User: The target is the CRISPR-associated endoribonuclease Cas2 from Thermotoga maritima: MYVIMVYDVNEKRVAKILKIARKYLKWVQNSVLEGELSPGKYEKLKLEVSRLIDEKEDSVRFYVMDSQKVFNLETLGVEKGEDGFIF

The starting antibody Fv is: VH: EVQLVESGPSLVKPSQTLSLTCSVTGDSSKFDTFNWIRKFPGNKLEFMGYIHDKRYTYYKPSLKSRISITRDTSKNQYFLQLNSVTAEDTATYYCARKQLSEDDDDPISWYWGQGTSVTVSS VL: DIQMTQTTSSLSASLGDGITISCRASQDVFSALNWYQQKPDGTVKLLIYYAKNLQSGVPSRFSGSGSGTDYSLTISNLEQEDIATYFCQQSFFSVLTFGGGTKLEIK

Here is the predicted structure of the unmutated complex.
Amino acid sequence: MYVIMVYDVNEKRVAKILKIARKYLKWVQNSVLEGELSPGKYEKLKLEVSRLIDEKEDSVRFYVMDSQKVFNLETLGVEKGEDGFIF
Amino acid sequence: EVQLVESGPSLVKPSQTLSLTCSVTGDSSKFDTFNWIRKFPGNKLEFMGYIHDKRYTYYKPSLKSRISITRDTSKNQYFLQLNSVTAEDTATYYCARKQLSEDDDDPISWYWGQGTSVTVSS
Amino acid sequence: DIQMTQTTSSLSASLGDGITISCRASQDVFSALNWYQQKPDGTVKLLIYYAKNLQSGVPSRFSGSGSGTDYSLTISNLEQEDIATYFCQQSFFSVLTFGGGTKLEIK
């Protein structure tokens, strides 16, 4: 499955959520990660995220699809991400 | 070998709290969840909630106001409390443990108890 | 909640036959779909995890298939010990949901 993770969390947890999410997904820009995951890795990611967030104020969204071929990506401006960009 | 055994009362009066215990054998991992599932008359199964790690819980939203799941790791037990029961809570209650492999190949294991029958009646 | 539908509530088959049990989800569960066997004594065992993976110790005559919303359990070469109720369960969404079950009898 292809997963896009988008988060809006308290700034005191931003570094920790990014560190956890980068174990599973590629960082592509601020508060956005994406990549291929197996069902078990997706389940593990959700468990680790659930341990960290404050359900009263934090928000995490997962957009899940069969493959990245479901959409076309167009980037304007500089292309960010883990493949040689700042993290 | 992982085994789960449910215990608790077989009869509870309406408006009281149903309290059940699950005794678990075997070591846990950080990705294990300890679940409560019930089977109604008519064989419909309902997930109620789980606890993972020592204190992180997730509850089915329709039950969230009445349910509590806790764990005592020193006794290898976890517990269900369901408040304000009615006849609609009559069911067979199962505890179930999900183990996710620490490997990246995604094997899982599920272990269920035999269930305990609970009747809610005057 | 995601509804899991097993349209066949009971099946009767002969020893050595093959059968297929269907399970439909009300929306995509991305192959996060398990199959369980519940024996008459109440024992529940996992047969298939993530749609198609055979659990360790389960005979190879059990197999799973499907994707999206439509999944199947196939049992080939039926044996007497296969008398049980079989149910599917999705694990993609946090609220786990179960099919209504299919009772298998050997005639």
């Amino acid at each position: 499955m292809y997963v896009i993770m988008v988060y809006d969390v308290n700034e005191k947890r931003v570094a920790k959520i990014l560190k956890i999410a980068r174990k599973y997904l590629k960082w592509v820009q601020n508060s956005v990660l994406e990549g291929e995951l197996s069902p078990g890795k997706y389940e593990k990611l959700k468990l680790e995220v659930s341990r960290l967030i404050d359900e009263k104020e934090d928000s995490v969204r997962f957009y899940v699809m069969d493959s990245q071929k479901v959409f076309n990506l167009e980037t304007l401006g500089v292309e960010k991400g883990e493949d040689g960009f700042i993290f | 070998e992982v085994q789960l055994v449910e215990s608790g009362p077989s009869l509870v009066k309406p408006s009281q709290t149903l309290s059940l215990t699950c005794s678990v054998t075997g070591d846990s991992s950080k990705f294990d969840t300890f679940n409560w599932i019930r089977k109604f008359p008519g064989n419909k199964l309902e997930f109620m909630g789980y606890i993972h790690d020592k204190r992180y819980t997730y509850y089915k939203p329709s039950l969230k106001s009445r349910i509590s799941i806790t764990r005592d790791t020193s006794k290898n037990q976890y517990f269900l409390q369901l408040n304000s029961v009615t006849a609609e809570d009559t069911a067979t209650y199962y505890c179930a443990r999900k183990q996710l492999s620490e490997d990246d190949d995604d094997p899982i294991s599920w272990y269920w108890g035999q269930g305990t029958s609970v009747t809610v009646s005057s | 909640d995601i509804q899991m539908t097993q349209t066949t509530s009971s099946l009767s088959a002969s020893l050595g036959d093959g059968i297929t049990i269907s399970c439909r989800a009300s929306q995509d569960v991305f192959s996060a779909l398990n199959w369980y066997q519940q024996k008459p004594d109440g024992t529940v065992k996992l047969l298939i995890y993530y749609a198609k993976n055979l659990q360790s110790g389960v005979p190879s005559r059990f197999s799973g298939s499907g994707s999206g919303t439509d999944y199947s359990l196939t049992i080939s070469n039926l044996e007497q010990e296969d008398i049980a109720t079989y149910f599917c369960q999705q694990s993609f969404f946090s609220v786990l949901t179960f099919g209504g079950g299919t009772k298998l009898e050997i005639k």

Where do they meet?

Model: Mainly along the target's helical stretch from Pro39 to Leu52, with Met1 and Val64 to Asp66 alongside. Numbering is sequential along each chain, and residues without a heavy-chain or light-chain label are the target's. None of these binders has been made or assayed; structures and outcomes alike are computed.

User: What does light-chain Asp28Gln + Tyr50Ile do?

Model: The aspartate sits near like-charged Asp66; the tyrosine lies against Pro39 and Gly40 and hydrogen-bonds to Glu43. Predicted affinity holds steady. Glutamine hydrogen-bonds to Asp66, while isoleucine keeps only Pro39, so gain and loss may cancel.

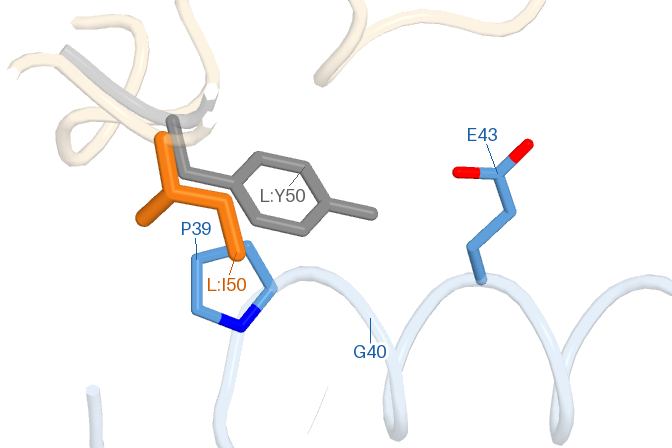
Light-chain Tyr50Ile beside Pro39, Gly40 and Glu43, with the old side chain gray, the new orange and target residues blue. In every panel, a dashed line is a polar contact in that particular model; a bond that most other predictions lack is treated as absent in the text.

User: And heavy-chain Glu102Arg?

Model: This CDR-H3 glutamate only grazes Lys44. The variant ranks worse. Arginine makes little contact either, and heavy-chain Asp106 loses Gly40 and Lys41. Positive charge may be unwelcome near these target lysines.

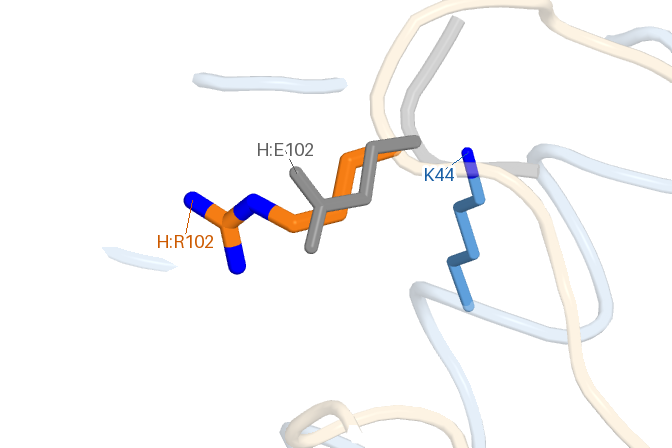
Heavy-chain Glu102Arg near Lys44.

User: What about light-chain Ala32Leu?

Model: The alanine, in CDR-L1, has no lasting target contact. Predicted affinity rises, making this the best design so far. Leucine reaches Pro39 and Glu43, probably filling empty space with nonpolar surface. Heavy-chain Asp106 loses the same contacts here, so that loss alone hardly explains the previous step.

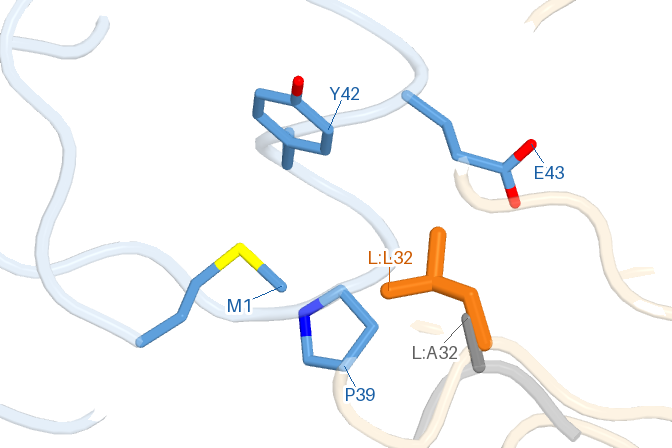
Light-chain Ala32Leu among Met1, Pro39, Tyr42 and Glu43.

User: Building on that, heavy-chain Tyr56Glu + light-chain Ser91Arg?

Model: The tyrosine rests against Arg51, and the serine brushes Glu43 and Lys46. The pair is expected to reduce affinity. Arginine forms a salt bridge with Glu43, but glutamate scarcely reaches Arg51, and heavy-chain Phe31 and Thr33 lose Leu47. Lost packing may outweigh the new charge pair, though either mutation could be responsible.

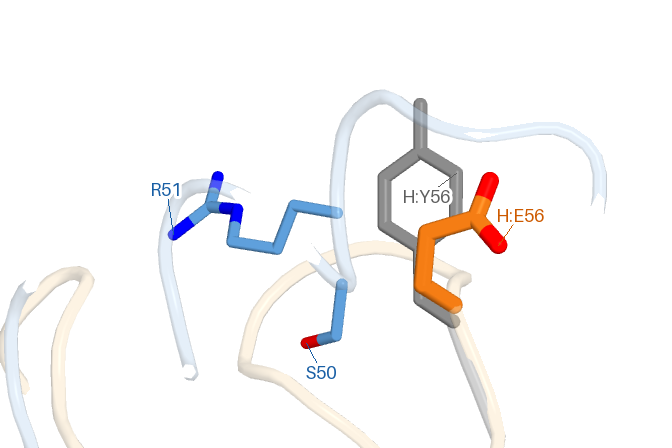
Heavy-chain Tyr56Glu near Ser50 and Arg51.

User: How does heavy-chain Leu100Met fare?

Model: This CDR-H3 leucine nestles against Glu43 and Lys44. The ranking is essentially unchanged. Methionine keeps both and adds Gly40, apparently an equivalent hydrophobic cover for the helix.

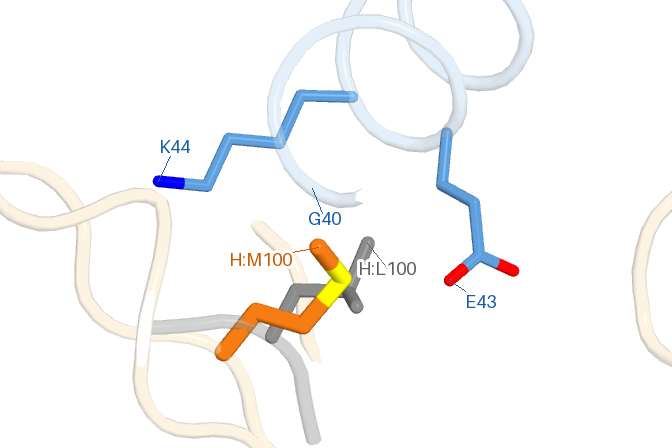
Heavy-chain Leu100Met with Gly40, Glu43 and Lys44.

User: And heavy-chain Leu100Phe + light-chain Leu32Ile?

Model: Both leucines touch Glu43; the heavy-chain one also meets Lys44, the light-chain one Pro39. Predicted affinity stays level. The replacements keep those contacts, with phenylalanine adding Leu47 and isoleucine Met1. Extra reach seems to bring little where the surface is already covered.

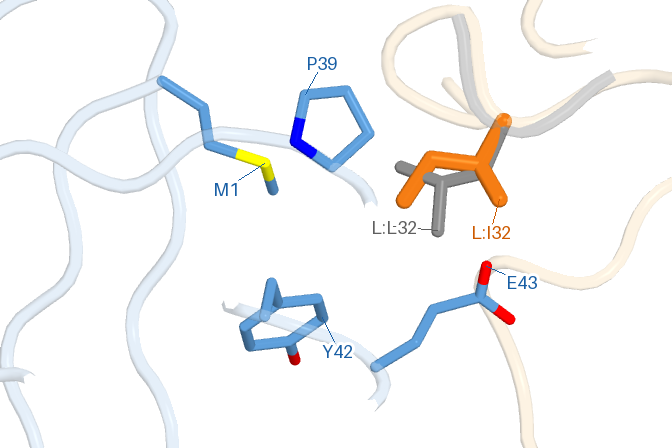
Light-chain Leu32Ile among Met1, Pro39, Tyr42 and Glu43.

User: What if heavy-chain Leu100Phe comes with light-chain Phe93Arg?

Model: The leucine covers Glu43 and Lys44, while light-chain Phe93 just skims Lys46. This ranks about the same. The new ring again reaches Leu47, and arginine finds no stable partner, suggesting that its position is peripheral.

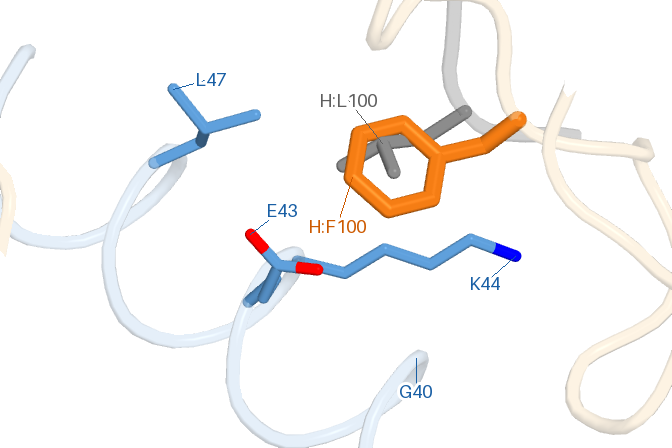
Heavy-chain Leu100Phe with Gly40, Glu43, Lys44 and Leu47.

User: What happens with heavy-chain Lys98Asp + light-chain Tyr50Val?

Model: The lysine forms a salt bridge with Glu43. The tyrosine hydrogen-bonds to that same glutamate and covers Pro39 and Gly40. Predicted affinity falls sharply. The complex cannot be modelled reliably, so new contacts are unknown. Plausibly, Glu43 loses these partners and faces a repelling aspartate, but the mutations' shares cannot be separated.

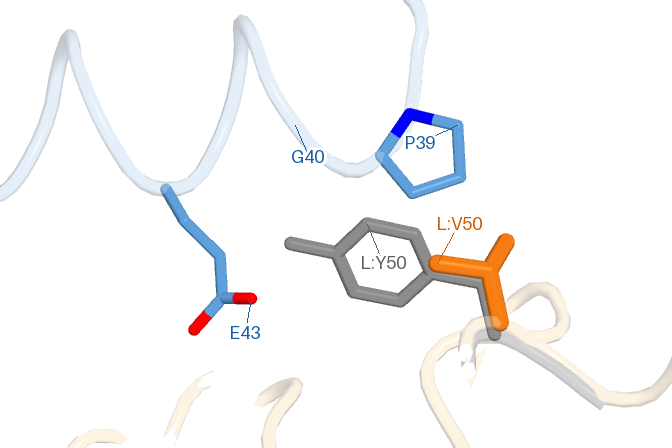
Light-chain Tyr50Val laid onto the earlier design's pose, beside Pro39, Gly40 and Glu43.

User: And heavy-chain Thr57Arg?

Model: This CDR-H2 threonine has no regular contact with the target. No real change in affinity is expected. Arginine only brushes Glu55, probably too fleetingly for the opposite charges to help.

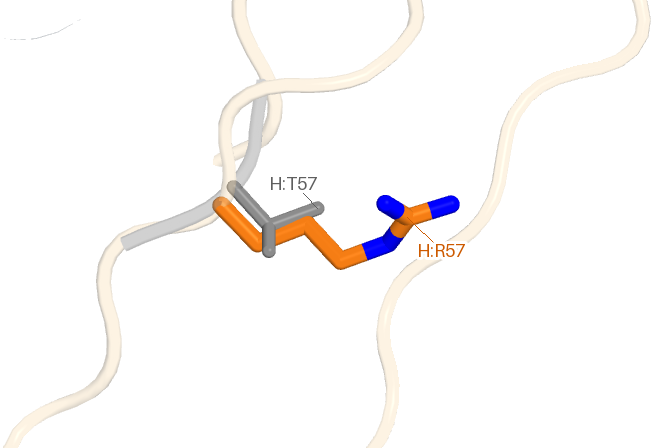
Heavy-chain Thr57Arg, with no target residue close enough to draw.

User: What about heavy-chain His52Ile + light-chain Phe93Leu?

Model: The histidine leans on Leu47 and Arg51, and the phenylalanine grazes Lys46. The ranking stays put. Both replacements reproduce those contacts, so neither ring appears essential in this design.

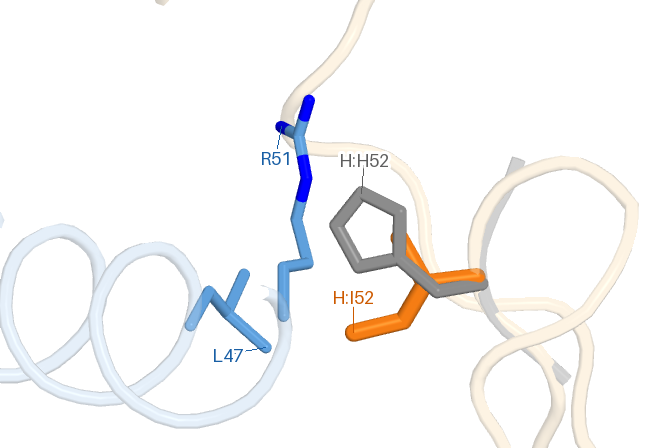
Heavy-chain His52Ile against Leu47 and Arg51.

User: How about heavy-chain Lys54Asn + Tyr56Lys?

Model: In CDR-H2, the lysine sits near like-charged Arg51, and the tyrosine lies against that arginine. The pair is expected to enhance affinity and becomes the best design so far. Both new residues touch Arg51; asparagine hydrogen-bonds to its backbone, and the new lysine to that of Ile53. Heavy-chain Tyr50 and His52 gain hydrogen bonds to Ser50, although heavy-chain Phe31 and Thr33 lose their hold on Leu47. Relieved repulsion and backbone bonding at the helix end probably help, but neither mutation is seen alone.

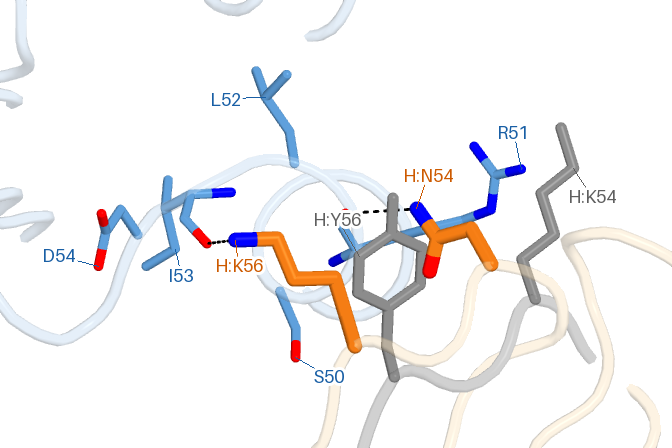
Heavy-chain Lys54Asn + Tyr56Lys beside the target stretch from Ser50 to Asp54.

User: On that design, what does light-chain Phe93Leu do by itself?

Model: The phenylalanine still makes only glancing contact with Lys46. Predicted affinity hardly moves. Leucine is just as marginal, again suggesting a position that contributes little.

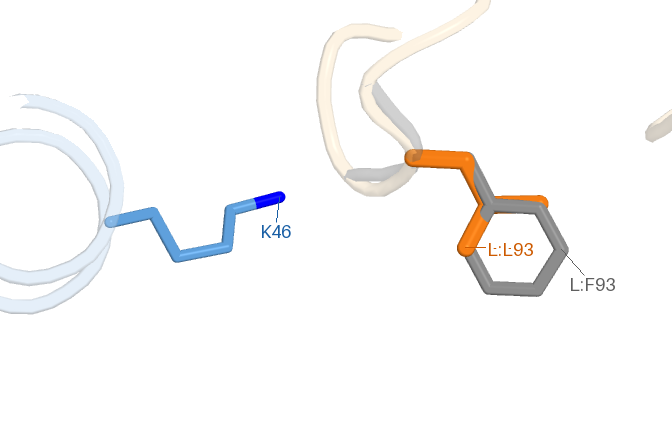
Light-chain Phe93Leu near Lys46.

User: And heavy-chain Thr33Ser?

Model: This CDR-H1 threonine now scarcely meets Leu47. The variant ranks level with its parent. Serine also just skims Leu47, while heavy-chain Phe31 regains it, so the missing methyl group seems dispensable.

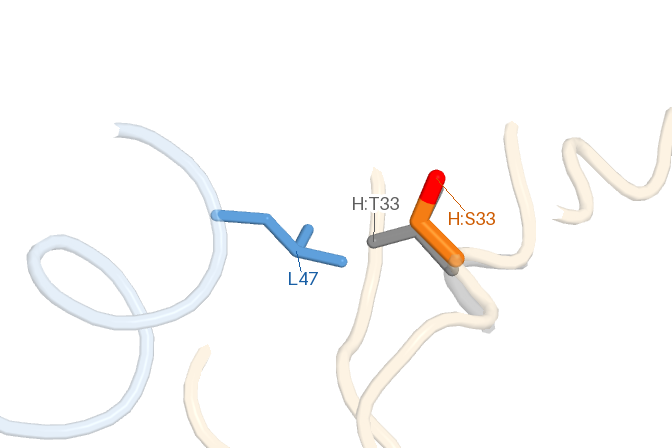
Heavy-chain Thr33Ser near Leu47.

User: What follows from heavy-chain Lys30Arg + light-chain Phe30Ser?

Model: The lysine forms a salt bridge with Glu48, touches Arg51 and lies near like-charged Lys23. The phenylalanine spreads across Met1, Val64, Met65 and Asp66. Together the mutations rank worse. Arginine preserves the lysine's contacts, but serine only grazes Met1 and Val64; light-chain Leu32 also loses Met1, and light-chain Ser91 its hydrogen bond to Glu43. Uncovering the hydrophobic patch is the likelier cause, though it is not isolated.

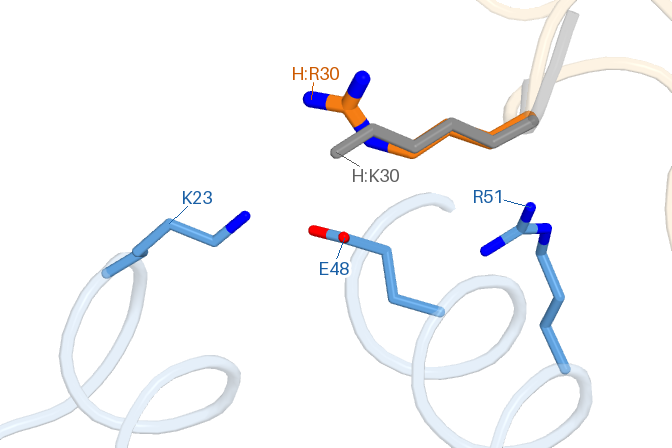
Heavy-chain Lys30Arg with Lys23, Glu48 and Arg51.

User: And heavy-chain Leu100Phe + light-chain Ser91Arg?

Model: Here the leucine contacts Glu43, Lys44 and Leu47, and the serine hydrogen-bonds to Glu43. Predicted affinity falls. Arginine forms a salt bridge with Glu43, but phenylalanine touches only Gly40 and Lys44. Heavy-chain Lys30 loses its bridge to Glu48, and heavy-chain Ser101 its backbone hydrogen bond to Lys44. Both steps containing this arginine rank worse, whereas the phenylalanine is tolerated in earlier combinations, so the arginine may crowd the area around Glu43.

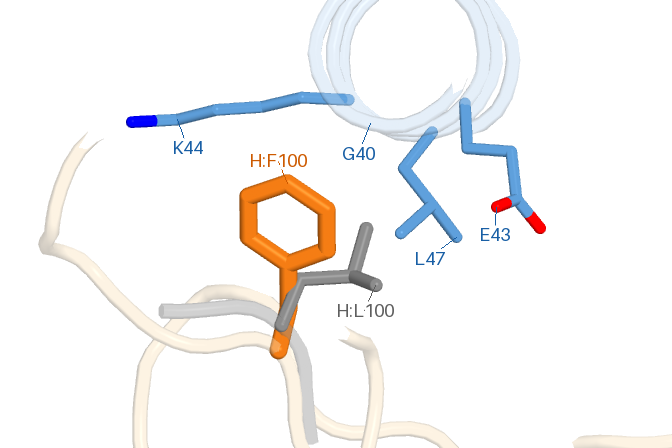
Heavy-chain Leu100Phe with Gly40, Glu43, Lys44 and Leu47.

User: What about heavy-chain Phe34Tyr?

Model: This CDR-H1 phenylalanine makes no consistent target contact. The ranking is much the same. Tyrosine makes none either, so its hydroxyl presumably adds nothing to the interface.

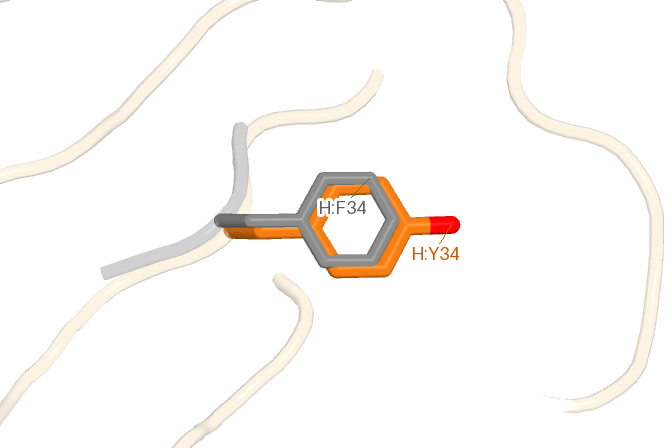
Heavy-chain Phe34Tyr, with no target residue near enough to draw.

User: Which design is best overall?

Model: The one carrying light-chain Ala32Leu and heavy-chain Lys54Asn + Tyr56Lys. It ranks far better than the start, and its interface is predicted with confidence.

Its sequence is: VH: EVQLVESGPSLVKPSQTLSLTCSVTGDSSKFDTFNWIRKFPGNKLEFMGYIHDNRKTYYKPSLKSRISITRDTSKNQYFLQLNSVTAEDTATYYCARKQLSEDDDDPISWYWGQGTSVTVSS VL: DIQMTQTTSSLSASLGDGITISCRASQDVFSLLNWYQQKPDGTVKLLIYYAKNLQSGVPSRFSGSGSGTDYSLTISNLEQEDIATYFCQQSFFSVLTFGGGTKLEIK

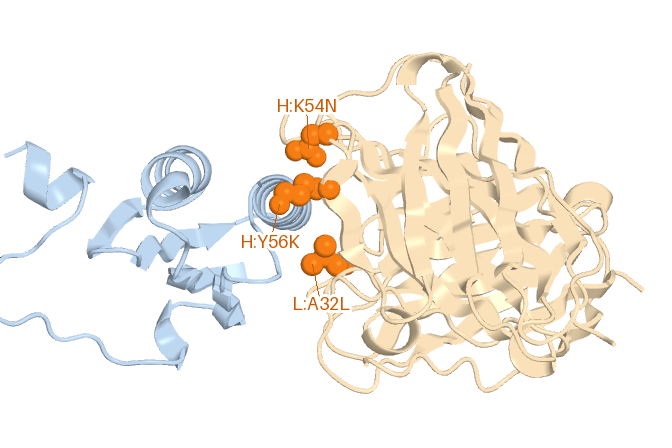
The final complex, with the target pale blue, the binder pale orange and side chains that differ from the start as orange spheres.

User: What does this target want from a binder?

Model: The predictions favor hydrophobic cover along the helix: a leucine-sized side chain at light-chain 32 against Pro39 and Glu43, and leucine or methionine at heavy-chain 100. Light-chain Phe30 and Phe92 cover the neighboring patch around Val64.

They also favor keeping the partners of Glu43: positive heavy-chain Lys98, with hydrogen bonds from light-chain Tyr50 and the small light-chain Ser91. At the helix end, they favor heavy-chain Asn54 and Lys56 together, bonding to the target's backbone, while heavy-chain Asp53 pairs with Arg51. Heavy-chain 33, 34 and 57 and light-chain 93 tolerate the mutations tried.

They argue against arginine at heavy-chain 102. With less certainty, since these mutations come in pairs, they also disfavor acids at heavy-chain 56 or 98, a small residue at light-chain 30 and arginine at light-chain 91, where a new salt bridge comes with lost packing elsewhere.